# Mutating a minibinder against HypA

The target is the hydrogenase maturation factor HypA from Bacillota.

Target sequence: MHEYPITEQIIKIAGDHCRKAHGSKVTKVSLVIGDYSGYVGESVQMYFDIISQDTICEGALVDITHVKPKLRCAKCGELFEKKPMTFDCPKCDGQGEPTEIGKEFYIESIEIE

Starting binder sequence: KKIIDIFVRLFYDEEDGEIYIFEDEENAEEQYRRYRNRNDDDNYYDFYFFEDIYEQFMRRARERRRRRQQQ

Modelled complex:
């Protein structure tokens, strides 16, 4: 359910940009969604297909790029990709802490005709 | 067909039922102030979460501006 309101805004924003560029139809919407965003890409896709009906975005492909979280070492400050079952820094004996990387939720681009 | 770069960050706050939309640096600063004003009752949530996504957007916006300048 919480993906419904944000997906509705995606469709509005994509449509607004298409119209400003004098396009007649949105054919693709490219999204960037982090693993820690709180949103499930499959659910966003599902709601997009439903809500976009009878809009300028109807039938558009939704292309989702997933972003894996990164940690920052509390000891040395090294930024590194979170791997399963470990927080170990690859550069020192410190432990990684969560960062904002992996929390993405962006409309990156659209294709229009 | 044309490709149009948009670069818009969305955030839905389930607590207040509001959607925050960062479209550019100036707009993002306005949204940041809006969020802070609505959440100045400091009882339930750590404002640092919202600050993280704001800073992420600003960093990406500066990076995209840099790339356009290198064209």
């Amino acid at each position: 359910m919480h993906e419904y309101p944000i997906t509705e805004q995606i469709i509005k924003i994509a449509g607004d940009h298409c119209r400003k560029a004098h396009g007649s139809k949105v054919t693709k919407v490219s999204l960037v969604i982090g693993d820690y965003s709180g949103y499930v890409g499959e659910s966003v896709q599902m709601y997009f297909d439903i809500i976009s009906q009878d809009t300028i975005c109807e039938g558009a492909l939704v292309d989702i790029t997933h972003v894996k979280p990164k940690l920052r070492c509390a000891k040395c400050g090294e930024l590194f990709e979170k791997k399963p079952m470990t927080f170990d820094c690859p550069k020192c004996d410190g432990q990684g802490e969560p960062t904002e990387i992996g929390k993405e939720f962006y409309i990156e681009s659209i294709e229009i005709e | 067909k044309k490709i149009i770069d948009i670069f818009v960050r969305l955030f839905y706050d389930e607590e207040d039922g509001e959607i925050y939309i960062f479209e550019d640096e100036e707009n993002a600063e306005e949204q940041y102030r809006r969020y802070r004003n609505r959440n100045d009752d400091d009882n339930y949530y750590d404002f640092y979460f919202f600050e993280d996504i704001y800073e992420q957007f600003m960093r990406r916006a500066r990076e995209r501006r840099r790339r356009r300048q290198q064209q």

Every structure here, and every gain, loss or lack of change, is computed rather than measured.

## Round 1

What happens when the binder takes p.Lys1His and p.Leu10Arg?

Result: The pair is predicted to be strongly deleterious and is dropped. Binder Lys1 only grazes the target, but Leu10, on the second strand, nestles among target Ile6, Gln9, Ile13, Phe105 and Ile107. The variant cannot be placed reliably. A charge in this largely hydrophobic patch is the likely cause, though neither mutation is tested alone.

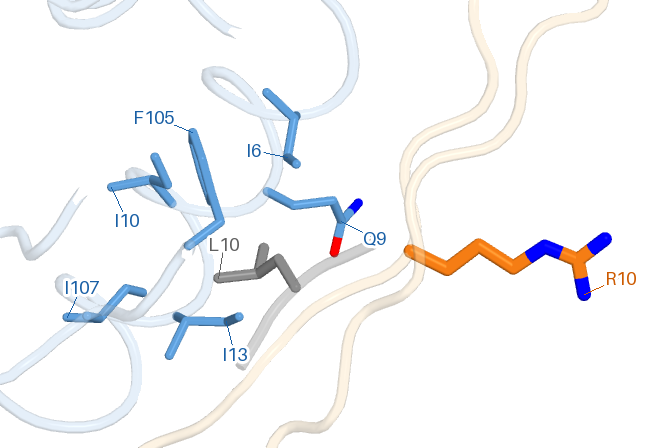
Binder p.Leu10Arg overlaid on the earlier pose, with the old side chain gray, the new one orange, and target residues, including Ile6, Ile13, Phe105 and Ile107, blue. The close-ups each come from a single predicted structure, whose polar contacts are dashed; only those that persist from model to model count as bonds in the text.

## Round 2

How does the binder fare with p.Lys1Asn and p.Arg9Ile?

Result: The calculation disfavors the pair, so the working design stands. Binder Asn1 gains a hydrogen bond to target Glu111. Binder Arg9 hydrogen-bonds to the backbone of target Lys103 and lies along Glu104, Phe105 and Tyr106, whereas isoleucine reaches only Tyr106. That smaller footprint may explain the decline, but the mutations' effects cannot be separated.

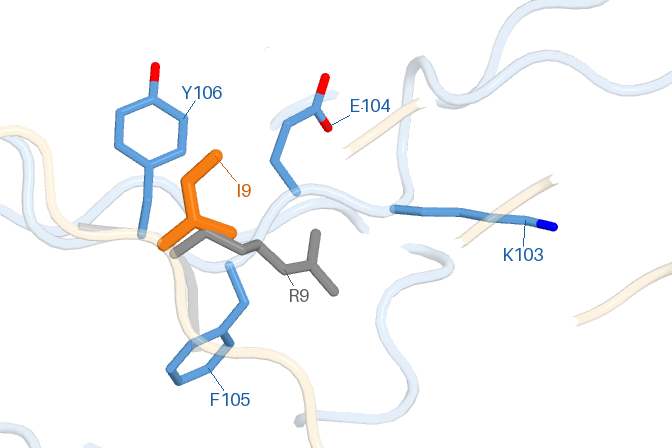
Binder p.Arg9Ile beside target Lys103, Glu104, Phe105 and Tyr106.

## Round 3

What do p.Asp5Asn and p.Val8Ile do to the binder's strand contacts?

Result: Together they are predicted to be neutral, and neither is kept. Binder position 5 only brushes target Glu108 and Ser109 with either side chain. Binder Ile8 retains valine's backbone hydrogen bond with target Ile107 and also reaches Ile13, without evident benefit.

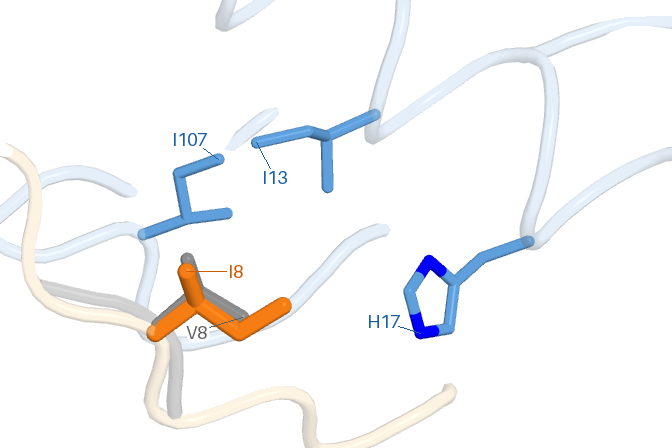
Binder p.Val8Ile near target Ile13, His17 and Ile107.

## Round 4

What follows from p.Gln56Leu in the binder's second helix?

Result: The mutation is predicted to be harmful and is discarded. Binder Gln56 hydrogen-bonds to target Glu104 and the backbone of Glu100. Leucine still touches these residues, but its side chain cannot donate a hydrogen bond, which probably makes it a poorer partner for this acidic loop.

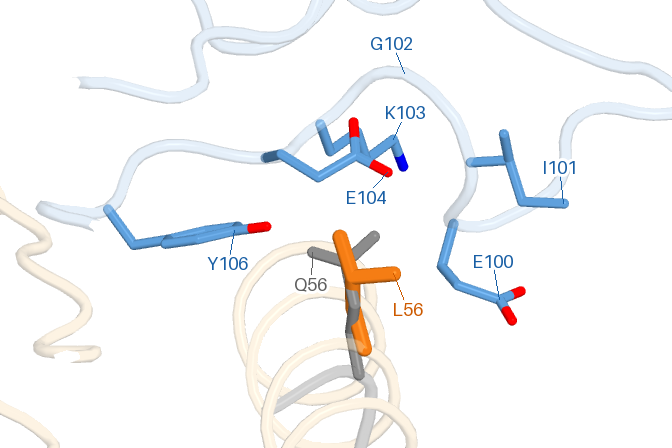
Binder p.Gln56Leu beside the target loop from Glu100 to Glu104.

## Round 5

How does the binder respond to p.Glu14Met and p.Ile19Gln?

Result: The pair is predicted to be harmless, but is not adopted. In a binder loop, Met14 stays against target His2 without glutamate's hydrogen bond. On the third strand, Gln19 only skims target Pro5 and Gln9, where isoleucine sits closely. Those interactions seem dispensable, unless new contacts elsewhere compensate.

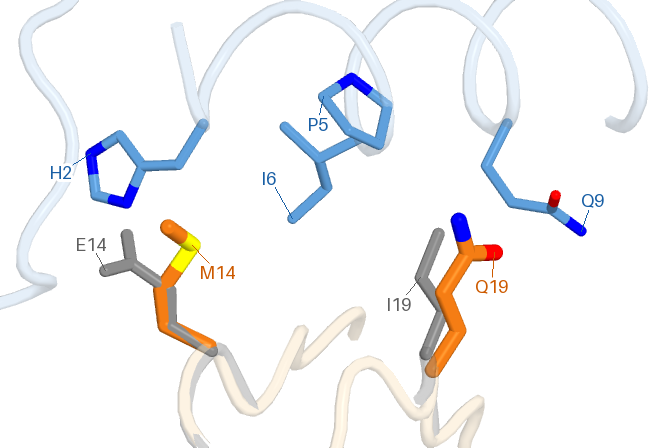
Binder p.Glu14Met and p.Ile19Gln with target His2, Pro5, Ile6 and Gln9.

## Round 6

What is the effect of p.Phe57Asp in the binder's second helix?

Result: It is strongly disfavored by the calculation and is dropped. Binder Phe57 rests against target Tyr106, and with aspartate no dependable complex emerges. Replacing a large aromatic ring with a small charged group may disturb this surface or the binder's own packing.

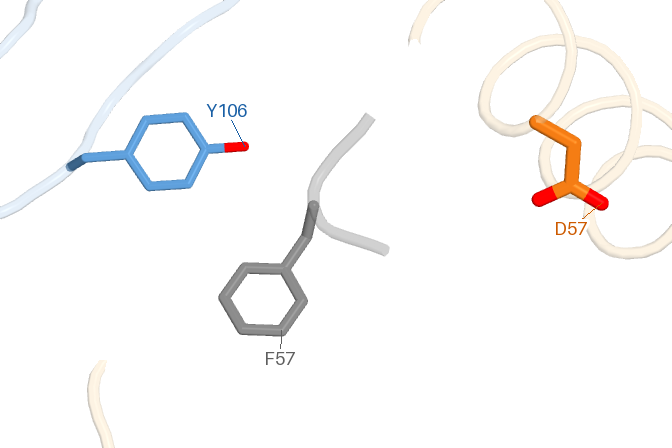
Binder p.Phe57Asp overlaid on the earlier pose, next to target Tyr106.

## Round 7

What does p.Val8Thr do on the binder's second strand?

Result: It is predicted to be beneficial and enters the working design. Like valine, threonine makes a backbone hydrogen bond with target Ile107. Binder Ile21 gains contact with target Gln9, but it also does so in earlier variants that bring no improvement. The contacts therefore leave the gain unexplained.

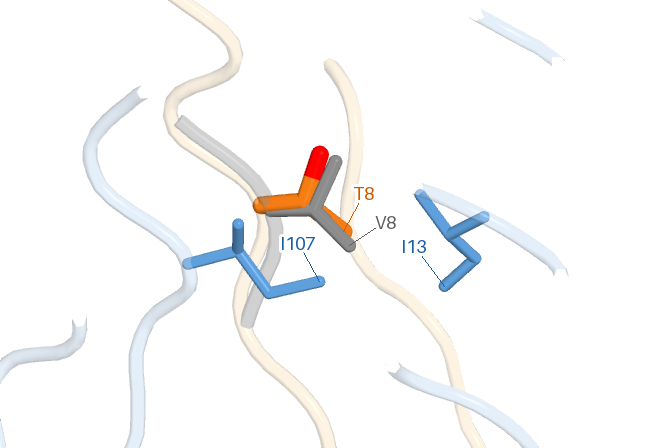
Binder p.Val8Thr near target Ile13 and Ile107.

## Round 8

How does p.Gln56Leu fare now that the binder carries Thr8?

Result: It is predicted to be very harmful, so glutamine stays. Leucine again forfeits the hydrogen bonds to target Glu100 and Glu104. This time binder Phe57 also loses touch with target Tyr106, although the contacts do not clearly account for the larger penalty.

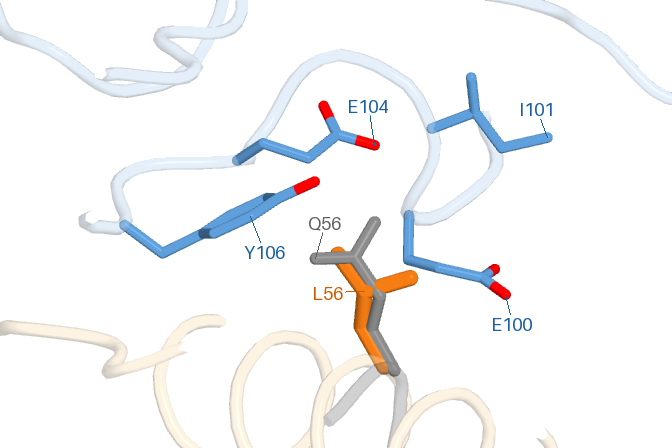
Binder p.Gln56Leu with target Glu100, Ile101, Glu104 and Tyr106.

## Round 9

What comes of p.Lys2Arg on the binder's first strand?

Result: The predicted effect is neutral, and lysine is retained. Arginine preserves the backbone pairing and close contact with target Ile112 and adds a hydrogen bond to the backbone of target Ala21. An extra hydrogen bond need not help, since polar groups give up water to form it.

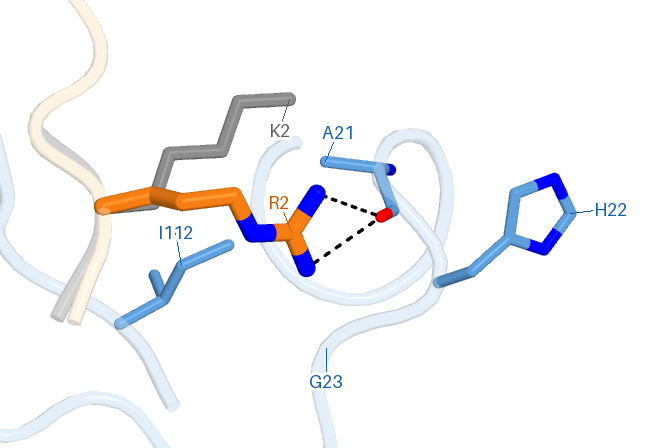
Binder p.Lys2Arg near target Ala21, His22, Gly23 and Ile112.

## Round 10

What about p.Lys2Ala at the same binder position?

Result: This is also predicted to be neutral, leaving the working design unchanged. Even alanine maintains the contact and backbone hydrogen bond with target Ile112. Since lysine, arginine and alanine fare alike, this position probably contributes mainly through its backbone.

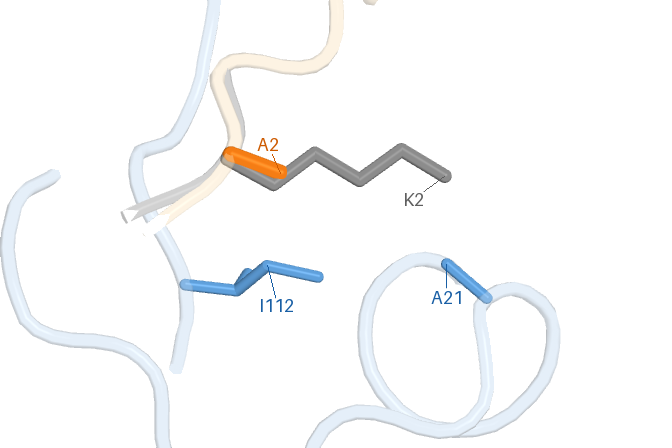
Binder p.Lys2Ala with target Ala21 and Ile112.

## Round 11

What happens when the binder combines p.Leu10Lys and p.Glu14Asp?

Result: The calculation strongly disfavors the pair, and it is discarded. In the working design, Leu10 fills the hydrophobic patch around target Ile13 and Phe105, while binder Glu14 hydrogen-bonds to target His2. The variant has no trustworthy bound arrangement. Lysine is the likelier culprit, given round 1 and the tolerance of binder Met14, but its effect is not isolated.

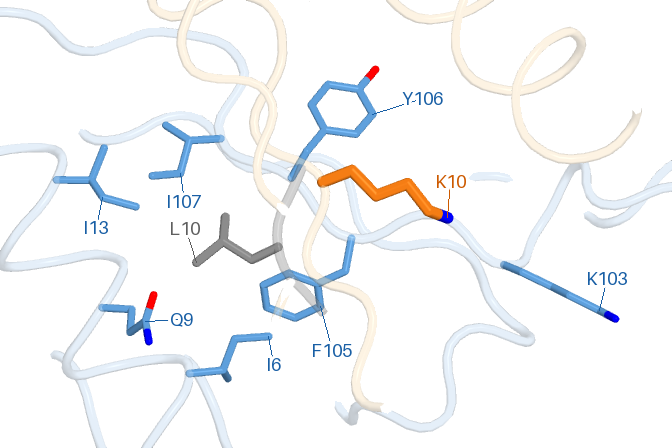
Binder p.Leu10Lys among target Ile6, Gln9, Ile13, Phe105 and Ile107.

## Round 12

How do p.Asp5Tyr and p.Ile6Ser affect the binder?

Result: They are predicted to be deleterious together and are not kept. Binder Tyr5 settles against target Ser109, which aspartate hardly reaches. Binder Ser6 retains the backbone hydrogen bond with target Glu108 but loses isoleucine's contacts with His17, Ile107, Ser109 and Ile110. The lost nonpolar packing plausibly outweighs anything tyrosine adds.

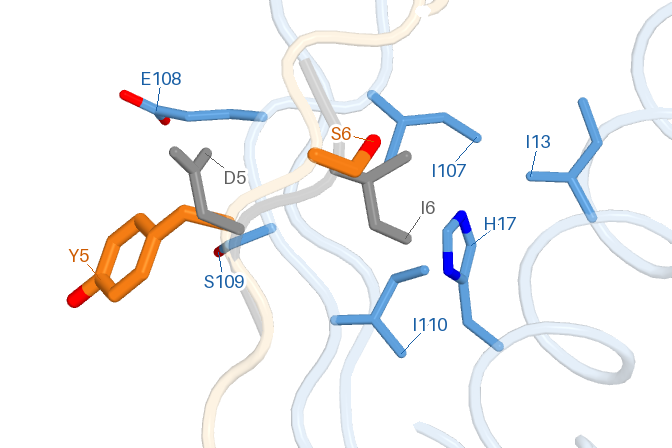
Binder p.Asp5Tyr and p.Ile6Ser near target His17 and Ile107 to Ile110.

## Round 13

How do p.Ile6Val and p.Arg9Phe affect the binder?

Result: The pair is favored by the calculation, and both join the working design. Binder Val6 preserves isoleucine's contacts. Binder Phe9 lies against target Glu104 and Tyr106, giving up arginine's hydrogen bond to Lys103 and its contact with Phe105. Binder Arg60 gains a hydrogen bond to target Tyr106, which binder Phe57 no longer touches, and binder Ile53 meets target Lys103.

A broad aromatic ring may cover this surface better than the isoleucine of round 2, but neither mutation can be credited alone.

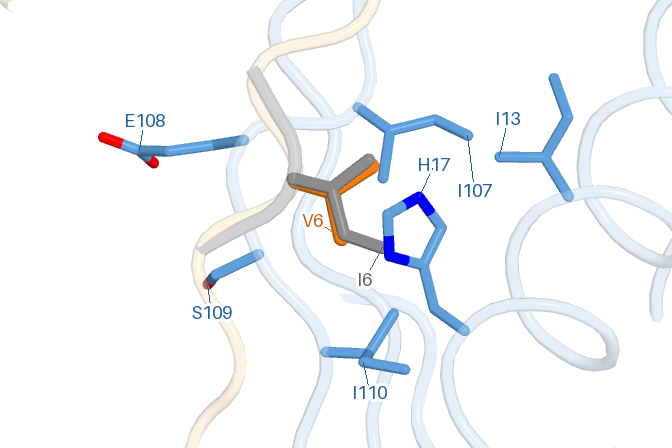
Binder p.Ile6Val near target His17 and Ile107 to Ile110.

## Round 14

What do p.Asn43Asp and p.Gln56Leu do to this binder?

Result: The combination is predicted to be harmful and is dropped. Binder loop position 43 has no lasting contact with the target in either form. Binder Leu56 touches target Glu100, Lys103 and Glu104 but lacks glutamine's hydrogen bond to the Glu100 backbone, a likely source of the penalty.

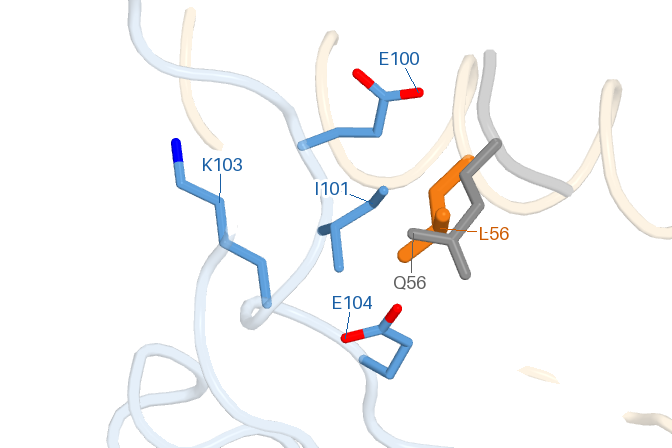
Binder p.Gln56Leu beside target Glu100, Ile101, Lys103 and Glu104.

## Round 15

What does p.Gln56Leu do alone in the same working design?

Result: It is predicted to be deleterious even without the loop mutation, and is set aside. Leucine keeps glutamine's contacts with target Glu100 and Glu104 and adds Ile101 and Lys103. Wider contact apparently cannot replace the hydrogen bond to the Glu100 backbone.

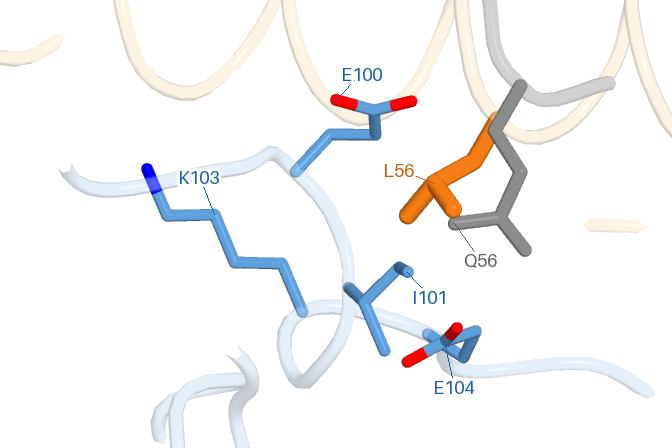
Binder p.Gln56Leu with target Glu100, Ile101, Lys103 and Glu104.

## Round 16

What follows from p.Phe49Ser and p.Gln56Ile in the binder's second helix?

Result: The pair is predicted to be highly deleterious and is not adopted. Binder Phe49 leans on target Tyr36 and Lys103, whereas serine makes no persistent contact. Binder Ile56, like leucine, loses the hydrogen bond to target Glu100, and binder Glu55 now brings a like charge close to that residue. Each change may contribute.

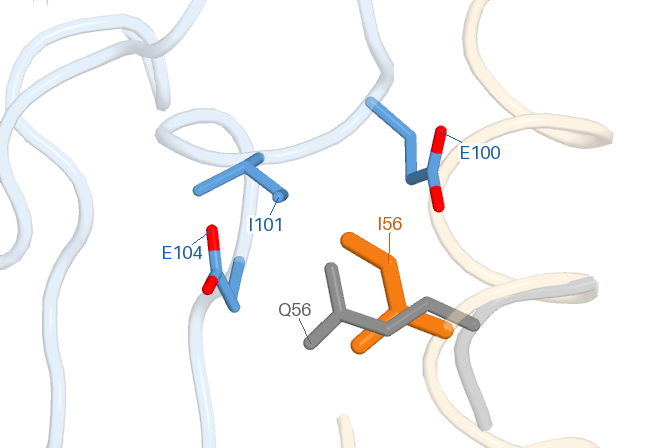
Binder p.Gln56Ile near target Glu100, Ile101 and Glu104.

## What HypA wants from a binder

The best design carries p.Ile6Val, p.Val8Thr and p.Arg9Phe. The calculation strongly favors it over the start and models its interface with confidence.

Final binder sequence: KKIIDVFTFLFYDEEDGEIYIFEDEENAEEQYRRYRNRNDDDNYYDFYFFEDIYEQFMRRARERRRRRQQQ

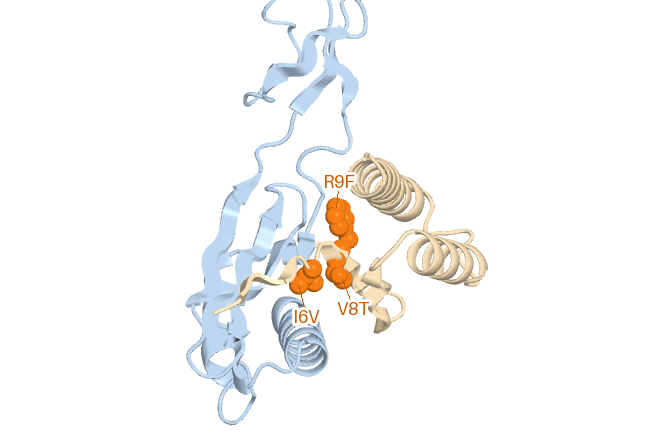
The final complex, with the target pale blue, the binder pale orange and the side chains changed from the start as orange spheres.

The predictions favor a binder whose backbone, at positions 2, 4, 6, 7, 8 and 10, pairs with the target strand running from Phe105 to Ile112. Along this stretch they favor leucine at binder position 10 for the hydrophobic patch, and a branched nonpolar residue, valine or isoleucine, at 6. Threonine is preferred at 8, for unclear reasons. Binder Phe9, facing target Tyr106, is favored in combination with binder Val6.

On the binder's helix, the predictions favor Gln56 for its hydrogen bond to the backbone of target Glu100, and they support keeping aromatic residues at binder positions 49 and 57. Binder Asp52 and Arg59 form modelled salt bridges with target Lys103 and Glu100, respectively, though no round tests them.

Binder position 2 appears tolerant, as do 5, 14 and 19 on the weaker evidence of paired mutations. The predictions argue against aliphatic replacements at 56 and aspartate at 57. Judging from pairs, they also disfavor a positive charge at 10, isoleucine at 9, and serine at 6 or 49.